Nanobody recognition of a halobacterial ArsR-family regulator

A surface that mixes positive, negative and aromatic side chains poses a problem of placement. Charged groups give up water when a partner covers them, and an opposite charge or a hydrogen bond compensates only if it lies within reach. The site considered here, on an ArsR-family transcriptional regulator from Halobacteria, is of this kind: a mostly helical face on which arginines and carboxylates surround a tyrosine. The binder is a nanobody (VHH). All structures and outcomes below come from a model that predicts structure, and none has been tested in the laboratory.

Target sequence, possibly a single domain: MSASDAEAVNDDPSIDRWERVRDLPPSAKLVAKVLEYEETLSQSELAEETLLPPRTVRYALTRLEEADAVESRFSFTDARKRLYTLAL

Starting nanobody: QVQLVESGGGLAKPGGSLRLSCVATGTIRGFLGRGWYRQAPGKDRELVAEILRGGYTYYADSVKGRFTISRDDAKNAVYLQMSDLKSEDTAVYYCNIVTDITPGPSDDEIEYWGQGTRVTVSS

This is the structural model for those sequences.
């Protein structure tokens, strides 16, 4: 168990940024959590990391984009590849 | 009750073109994706192309550069423009629409399938 600040247990608005995904399906929450740890991933990398079917990842990303919880850009090294980053 | 009405299939020669159309009747709430699958005799059904609610498109590698998916939200329609047709494209093509059952915390979805439209590419 981390010995981090128990005194920080409160209504911090920055912690509430995750509220934007609270009501989304479990697949979208999983994708968002993986992006929190991995920072930037493609759709195929997300499918590998989440163990979700590729179609499920596509739908999860659609929902996250609509909630402004992720953003995307084309890869510097491969312009056909979209990369996703958490935007909470 | 949602029904998908497919059209545009038929016989084409190699190098030719066909345009498939799929029009949904009834009320569709919150679609996630609209697309086309195909099934050749003796093979599994495979995704050909899909357009997502946000406008992002996906294509199977075998059709990239030759097929184009598009949509018309006012008509509840999805289209597949097929160009440079090859004998390998011979299959029954099925329209598929996926919708949210309810907005919210569930991954539950409803899928609708068309009856299929046959595309035959031969000399």
């Amino acid at each position: 168990m981390s010995a981090s600040d128990a005194e920080a247990v409160n209504d911090d608005p920055s912690i509430d940024r995750w509220e934007r995904v609270r009501d989304l399906p479990p697949s979208a929450k999983l994708v968002a959590k993986v992006l929190e740890y991995e920072e930037t991933l493609s759709q195929s990398e997300l499918a590998e990391e989440t163990l979700l079917p590729p179609r499920t990842v596509r739908y999860a990303l659609t929902r996250l984009e609509e909630a402004d919880a992720v953003e995307s850009r084309f890869s510097f090294t491969d312009a056909r590849k979209r990369l996703y980053t958490l935007a909470l | 009750q949602v029904q998908l009405v497919e059209s545009g299939g038929g016989l084409a020669k190699p190098g030719g073109s066909l345009r498939l159309s799929c029009v949904a009747t009834g009320t569709i709430r919150g679609f996630l994706g609209r697309g086309w699958y195909r099934q050749a005799p003796g093979k599994d059904r495979e995704l050909v192309a899909e357009i997502l609610r946000g406008g992002y498109t996906y294509y199977a590698d075998s059709v990239k550069g030759r097929f184009t998916i598009s949509r018309d939200d006012a008509k509840n329609a999805v289209y597949l423009q097929m160009s440079d047709l090859k004998s390998e494209d011979t299959a029954v093509y099925y329209c598929n629409i996926v919708t949210d059952i309810t907005p919210g915390p569930s991954d539950d979805e409803i899928e609708y399938w068309g009856q299929g439209t046959r595309v035959t590419v031969s000399s």

Residues are numbered sequentially along each chain, not by an antibody scheme. At the start, the nanobody's Leu32, Glu50, Leu52, Val98 and Glu109 gather around target Tyr59. Its Glu111, Glu50 and Asp100 form salt bridges with target Arg55, Arg58 and Arg63, respectively. Every change is made in the nanobody, and each mutant is compared with the template, the best design up to that point.

1. R53H+P105D+D107Y is predicted to impair binding. The mutant has no reliable placement, so only the old contacts can guide interpretation. Arg53 in CDR2 forms a salt bridge with target Glu66, and Asp107 in CDR3 hydrogen-bonds to the side chain and backbone of target Ser27. Histidine and tyrosine may replace these poorly, while Asp105 could bring negative charge near target Asp23. The starting design remains the template.

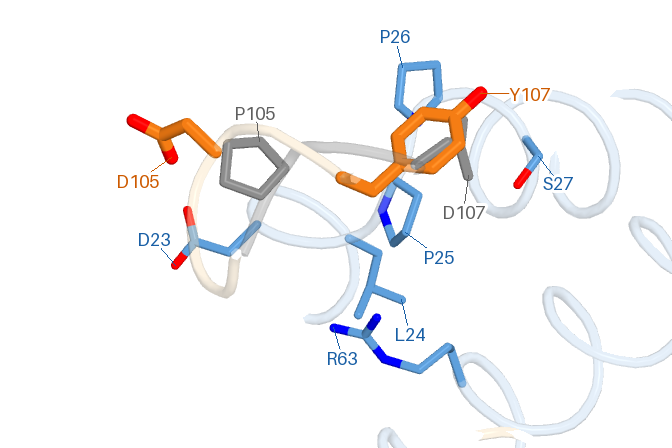
D107Y and P105D with target Asp23, Pro25 and Ser27; in the close-ups, old side chains are gray, new ones orange and target residues blue. The close-ups each come from a single predicted structure, whose polar contacts are dashed; the description keeps to bonds found in a majority of the models.

2. The calculation disfavors Y56R+V98I, and neither change is kept. In the template, Tyr56 in CDR2 lies against target Arg82, and Val98 in CDR3 against target Tyr59. The mutant's position is uncertain, but an arginine at 56 could repel Arg82, and isoleucine could crowd the tyrosine ring.

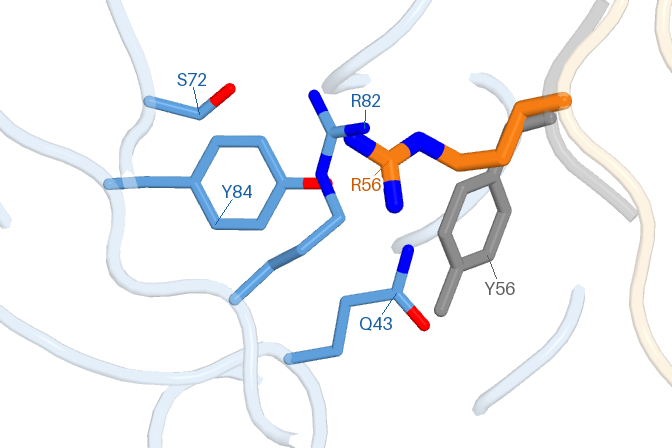
Y56R overlaid on the template pose, with target Ser72, Arg82 and Tyr84.

3. D108E+E109F, both in CDR3, is expected to enhance affinity and becomes the template. Glu109 touches target Tyr59, whereas Phe109 packs against both Tyr59 and Arg55. An aromatic ring suits such neighbors, since it can meet another ring and lie along an arginine without burying a charge of its own. Glu108 only grazes target Arg63, so phenylalanine is the likelier contributor, though it is not tested alone.

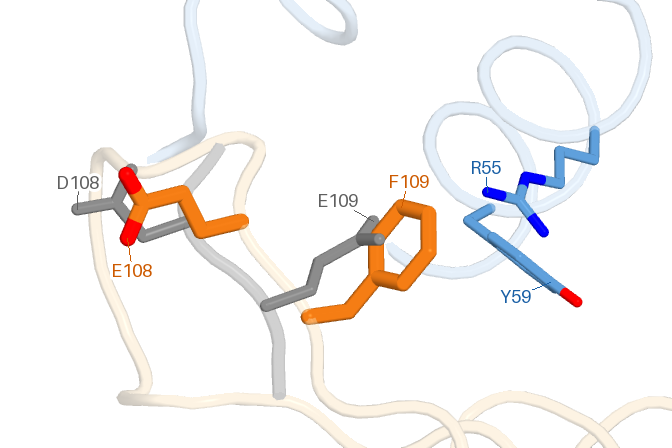
E109F and D108E with target Arg55 and Tyr59.

4. D100V+D107Q is predicted to impair binding severely, and the model cannot settle on a complex. The changes remove two CDR3 carboxylates, one paired with target Arg63 and the other hydrogen-bonded to target Ser27. Valine cannot form a salt bridge, and glutamine is longer than aspartate and neutral, so two polar anchors may fail together. The template stands.

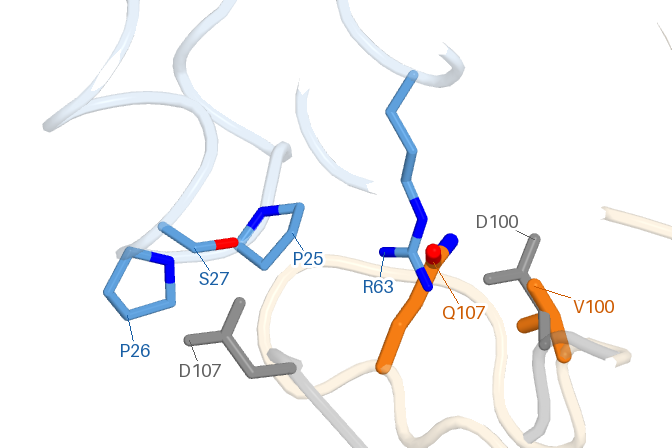
D107Q and D100V overlaid on the template pose, with target Pro25, Ser27 and Arg63.

5. L32Y+L52S is expected to reduce affinity and is set aside. Both leucines, in CDR1 and CDR2 respectively, rest on target Tyr59. No dependable pose emerges for the mutant, but enlarging one and making the other small and polar plausibly spoils the nonpolar enclosure of that ring.

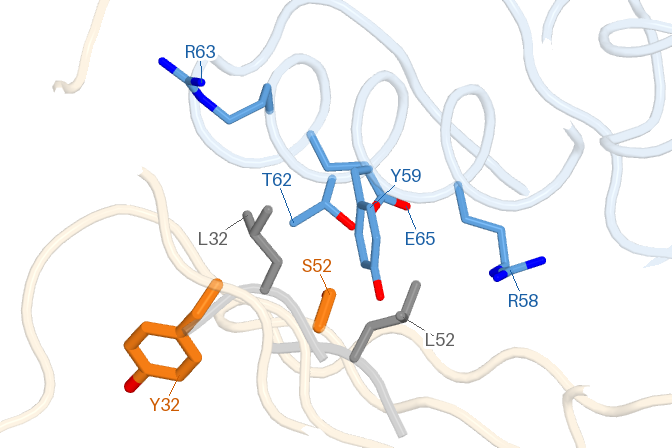
L32Y and L52S with target Arg58, Tyr59, Thr62 and Arg63.

6. G54N+P105R is favored by the calculation and is carried forward. In CDR3, Pro105 only brushes the target loop around Asp23, whereas Arg105 reaches that residue and forms a salt bridge. In CDR2, Asn54 packs against target Thr62, where glycine has no lasting contact. Nearby, the nanobody's Leu52 gains contact with target Arg58 and its Tyr56 hydrogen-bonds to target Glu65, although its Asp107 leaves target Pro25. Either new side chain may account for the gain.

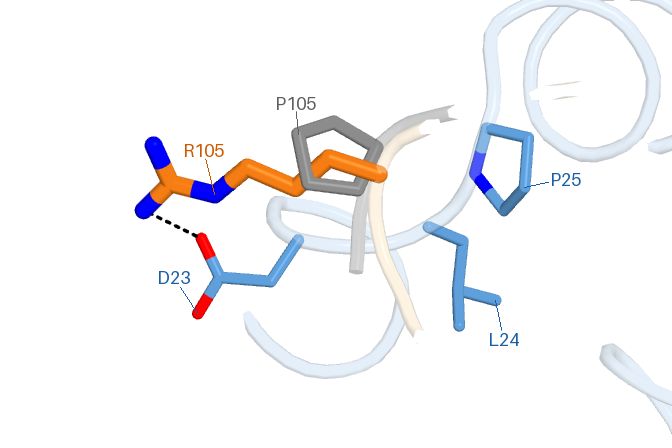
P105R with target Asp23, Leu24 and Pro25.

7. For V98Q+R105K, the prediction is impaired binding, and the template is retained. The direct contacts do not explain why: Lys105 preserves the salt bridge to target Asp23, and Gln98 adds a hydrogen bond to target Tyr59. The nanobody's Tyr58 does lose its hydrogen bond to target Tyr84. One possibility is that fitting a longer, polar side chain at 98 costs more than its new bond returns.

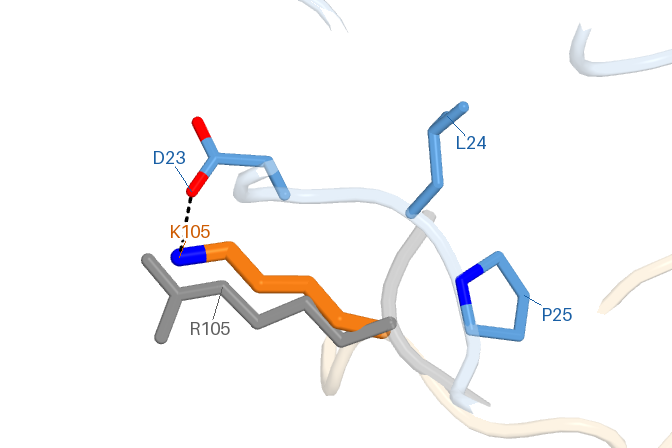
R105K with target Asp23, Leu24 and Pro25.

8. V98A+D100E is predicted to improve binding, giving a new template. Both CDR3 positions keep their partners, with Ala98 against target Tyr59 and Glu100 paired with target Arg63. The nanobody's Glu50 gains a salt bridge to target Arg55. A smaller residue at 98 and a longer reach at 100 may let the surfaces settle together more comfortably.

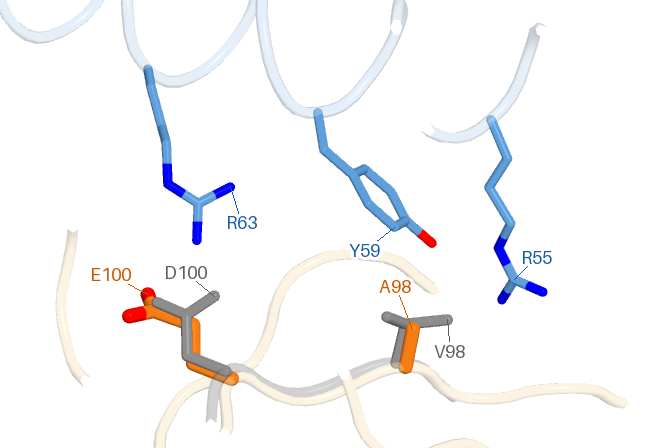
V98A and D100E with target Arg55, Tyr59 and Arg63.

9. R53K+R105S is disfavored by the calculation and dropped. Lys53 maintains the contacts with target Thr62 and Glu66 and avoids the close approach of Arg53 to target Arg63. Ser105, however, is short and uncharged, and it gives up the salt bridge to target Asp23, merely skimming Pro25. That loss is the likelier cause, although the nanobody's Leu52 also parts from target Arg58.

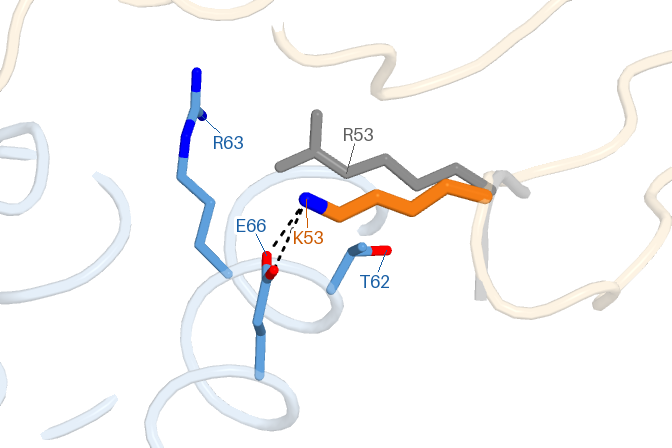
R53K with target Thr62, Arg63 and Glu66.

10. A large reduction in affinity is expected for L52F+G104E, leaving the template in place. Leu52 fits against target Arg58 and Tyr59, where a rigid ring may be hard to accommodate. Gly104 in CDR3 passes close to the target loop bearing Asp23, where glutamate would add both bulk and like charge. These explanations are tentative, because the mutant is not docked with any confidence.

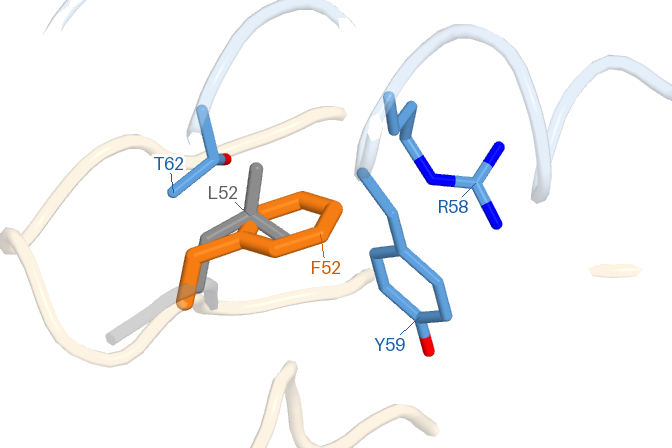
L52F overlaid on the template pose, with target Arg58, Tyr59 and Thr62.

11. F109Y+E111D leaves predicted binding essentially unchanged and is not adopted. Tyr109 packs against target Arg55 and Tyr59 as phenylalanine does, and Asp111, also in CDR3, retains the salt bridge to Arg55. The nanobody's Glu50 loses its own link to Arg55 at no evident net cost. A ring at 109 and a carboxylate at 111 seem to matter more than their exact form.

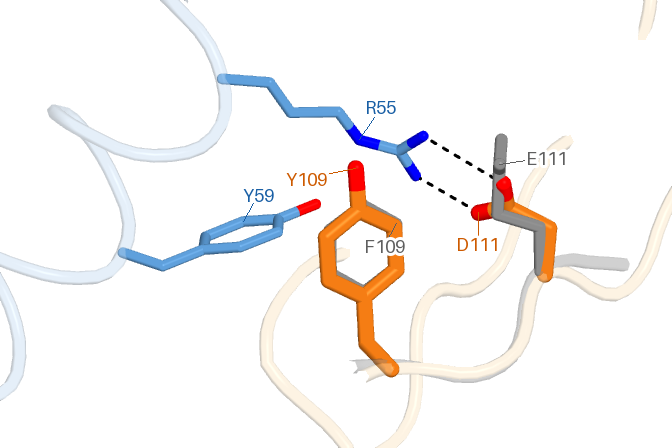
F109Y and E111D with target Arg55 and Tyr59.

12. The calculation shows no clear preference between R53K+Y56W and the template, which stays. Lys53 again pairs with target Glu66. Trp56 keeps the packing on target Glu65 and Arg82 and extends it to Leu61 and Tyr84, but lacks the hydrogen bond that Tyr56 now makes to target Ser72. Broader packing may offset the lost bond. The apparent tolerance of lysine also points to Ser105 as the liability in mutant 9.

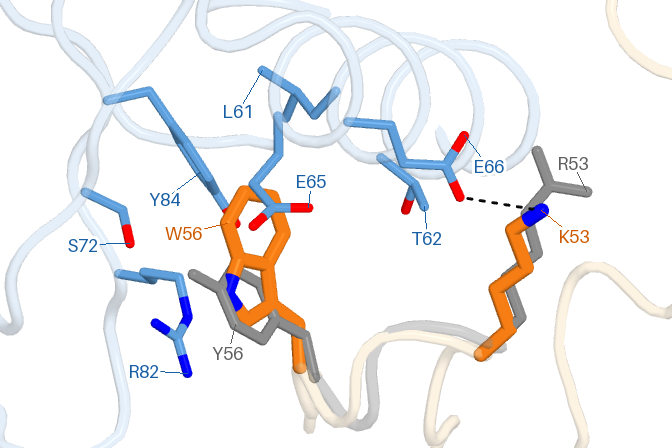
Y56W and R53K with target Leu61, Glu65, Glu66, Ser72, Arg82 and Tyr84.

13. F31I+Y58E+E111D is expected to enhance affinity, and all three changes enter the template. In CDR2, Glu58 exchanges the tyrosine's hydrogen bond to target Tyr84 for one to target Gln43, and still lies against target Arg58, whose charge it complements. Framework Lys64 gains contact with target Arg80, while the nanobody's Glu50 and Leu52 lose contacts with target Arg55 and Arg58, respectively. Residue 31 in CDR1 has no persistent target contact in either form, and Asp111 keeps the salt bridge to target Arg55, as in the neutral mutant 11. Glu58 is therefore the most plausible source of the gain, though it is not isolated.

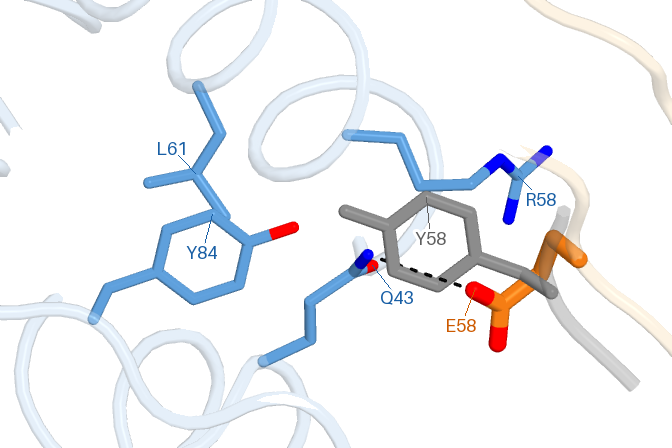
Y58E with target Gln43, Arg58, Leu61 and Tyr84.

14. Y56R+E58R is strongly disfavored by the calculation and is discarded. The nanobody's Arg56 gains a salt bridge to target Glu65 but sits close to target Arg82. Its new Arg58 loses the hydrogen bond to target Gln43 and confronts the target's own Arg58. Hydrogen bonds from framework Tyr37 to target Arg55 and from the nanobody's Glu50 to target Tyr59 also disappear. Repulsion at the edge appears to disturb the center, outweighing the new ion pair.

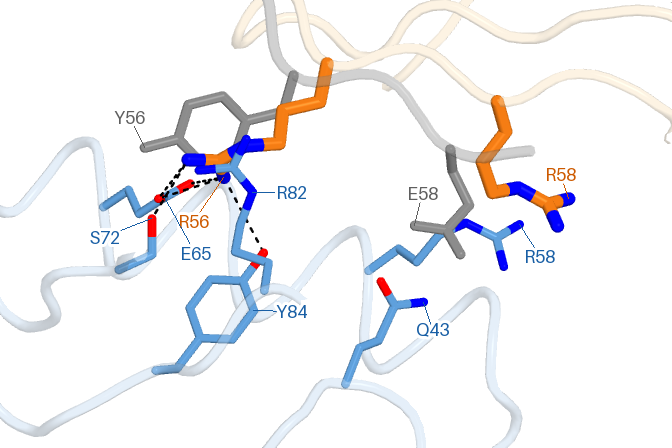
Y56R and E58R with target Gln43, Arg58, Glu65 and Arg82.

15. With R105F+E108P, predicted binding is greatly impaired and no trustworthy arrangement is found. Phenylalanine cannot replace the salt bridge from Arg105 to target Asp23. Glu108 has no regular partner on the target, but proline restricts the backbone and could reshape CDR3 between two contact residues, Asp107 and Phe109. Neither change is retained.

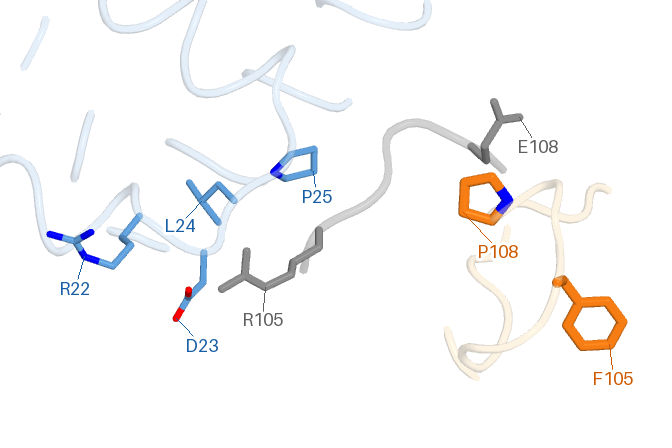
R105F and E108P overlaid on the template pose, with target Arg22, Asp23 and Pro25.

16. L52W+A98L is expected to reduce affinity, so the template is kept. Trp52 spreads across target Arg55, Arg58, Tyr59 and Thr62, while Leu98 meets Arg55 instead of Tyr59. Some contacts appear elsewhere, including a hydrogen bond from the nanobody's Glu100 to Tyr59. Its Glu50, however, loses both the salt bridge to target Arg58 and all contact with Tyr59. The added bulk seems to displace a well-placed carboxylate, a loss that extra packing does not repay.

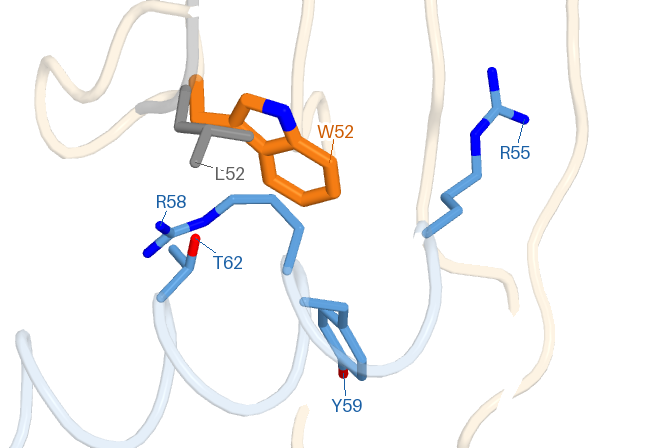
L52W with target Arg55, Arg58, Tyr59 and Thr62.

17. The calculation disfavors E50D+D107H, which is not taken up. In CDR2, the shorter Asp50 still pairs with target Arg58 but no longer reaches Tyr59. His107 makes no sustained contact, forfeiting both hydrogen bonds to target Ser27. The nanobody's Glu58 gains a salt bridge to target Arg58, but its Asn54 and Tyr56 lose hydrogen bonds to target Glu65 and Ser72, respectively. Both original carboxylates appear well matched to their partners in length and shape.

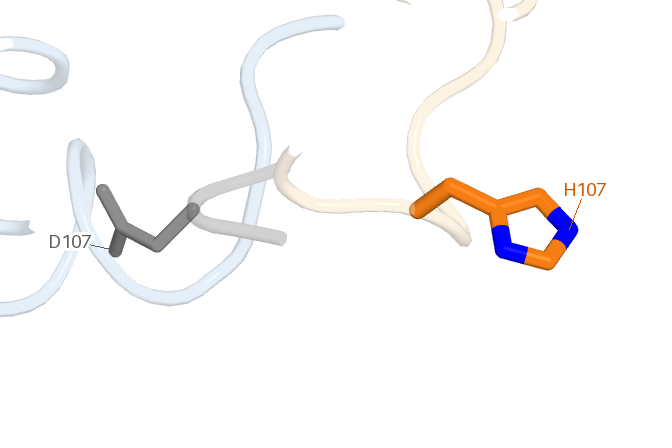
D107H, with the template nanobody overlaid on the mutant's pose and no target residue near enough to be drawn.

The best design overall is mutant 13, which carries F31I+G54N+Y58E+V98A+D100E+P105R+D108E+E109F+E111D. It is predicted to bind far better than the starting nanobody, although confidence in its modelled interface is only moderate.

Final nanobody: QVQLVESGGGLAKPGGSLRLSCVATGTIRGILGRGWYRQAPGKDRELVAEILRNGYTEYADSVKGRFTISRDDAKNAVYLQMSDLKSEDTAVYYCNIATEITPGRSDEFIDYWGQGTRVTVSS

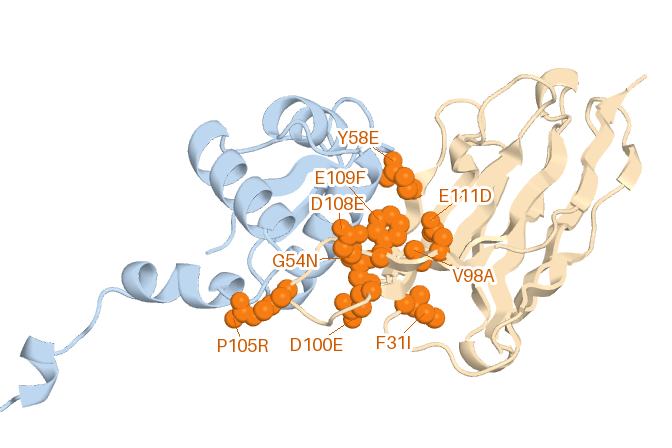
The whole final complex, with the target in pale blue, the nanobody in pale orange and the side chains that differ from the start as orange spheres.

The predictions favor a close-fitting enclosure of target Tyr59, made from leucines at nanobody positions 32 and 52, a small residue at 98 and an aromatic ring at 109. Around this center they favor carboxylates: Glu50 for target Arg58 and Tyr59, Glu58 for target Gln43 and Arg58, Glu100 for target Arg63, either acid at 111 for target Arg55, and Asp107 for target Ser27. Positive charge suits positions that face target acids, with arginine at 105 for Asp23 and arginine or lysine at 53 for Glu66. Asn54 and an aromatic residue at 56 cover the edge near target Thr62, Glu65 and Arg82.

Since the changes are always made in combination, these preferences remain inferences. The mutants disfavored by the calculation suggest avoiding arginine at 56 or 58, added bulk at 52 or 98, loss of charge at 100 or 105, and replacement of Glu50 or Asp107. On this target, an extra contact is expected to help only if it leaves the polar pairs around Tyr59 in place.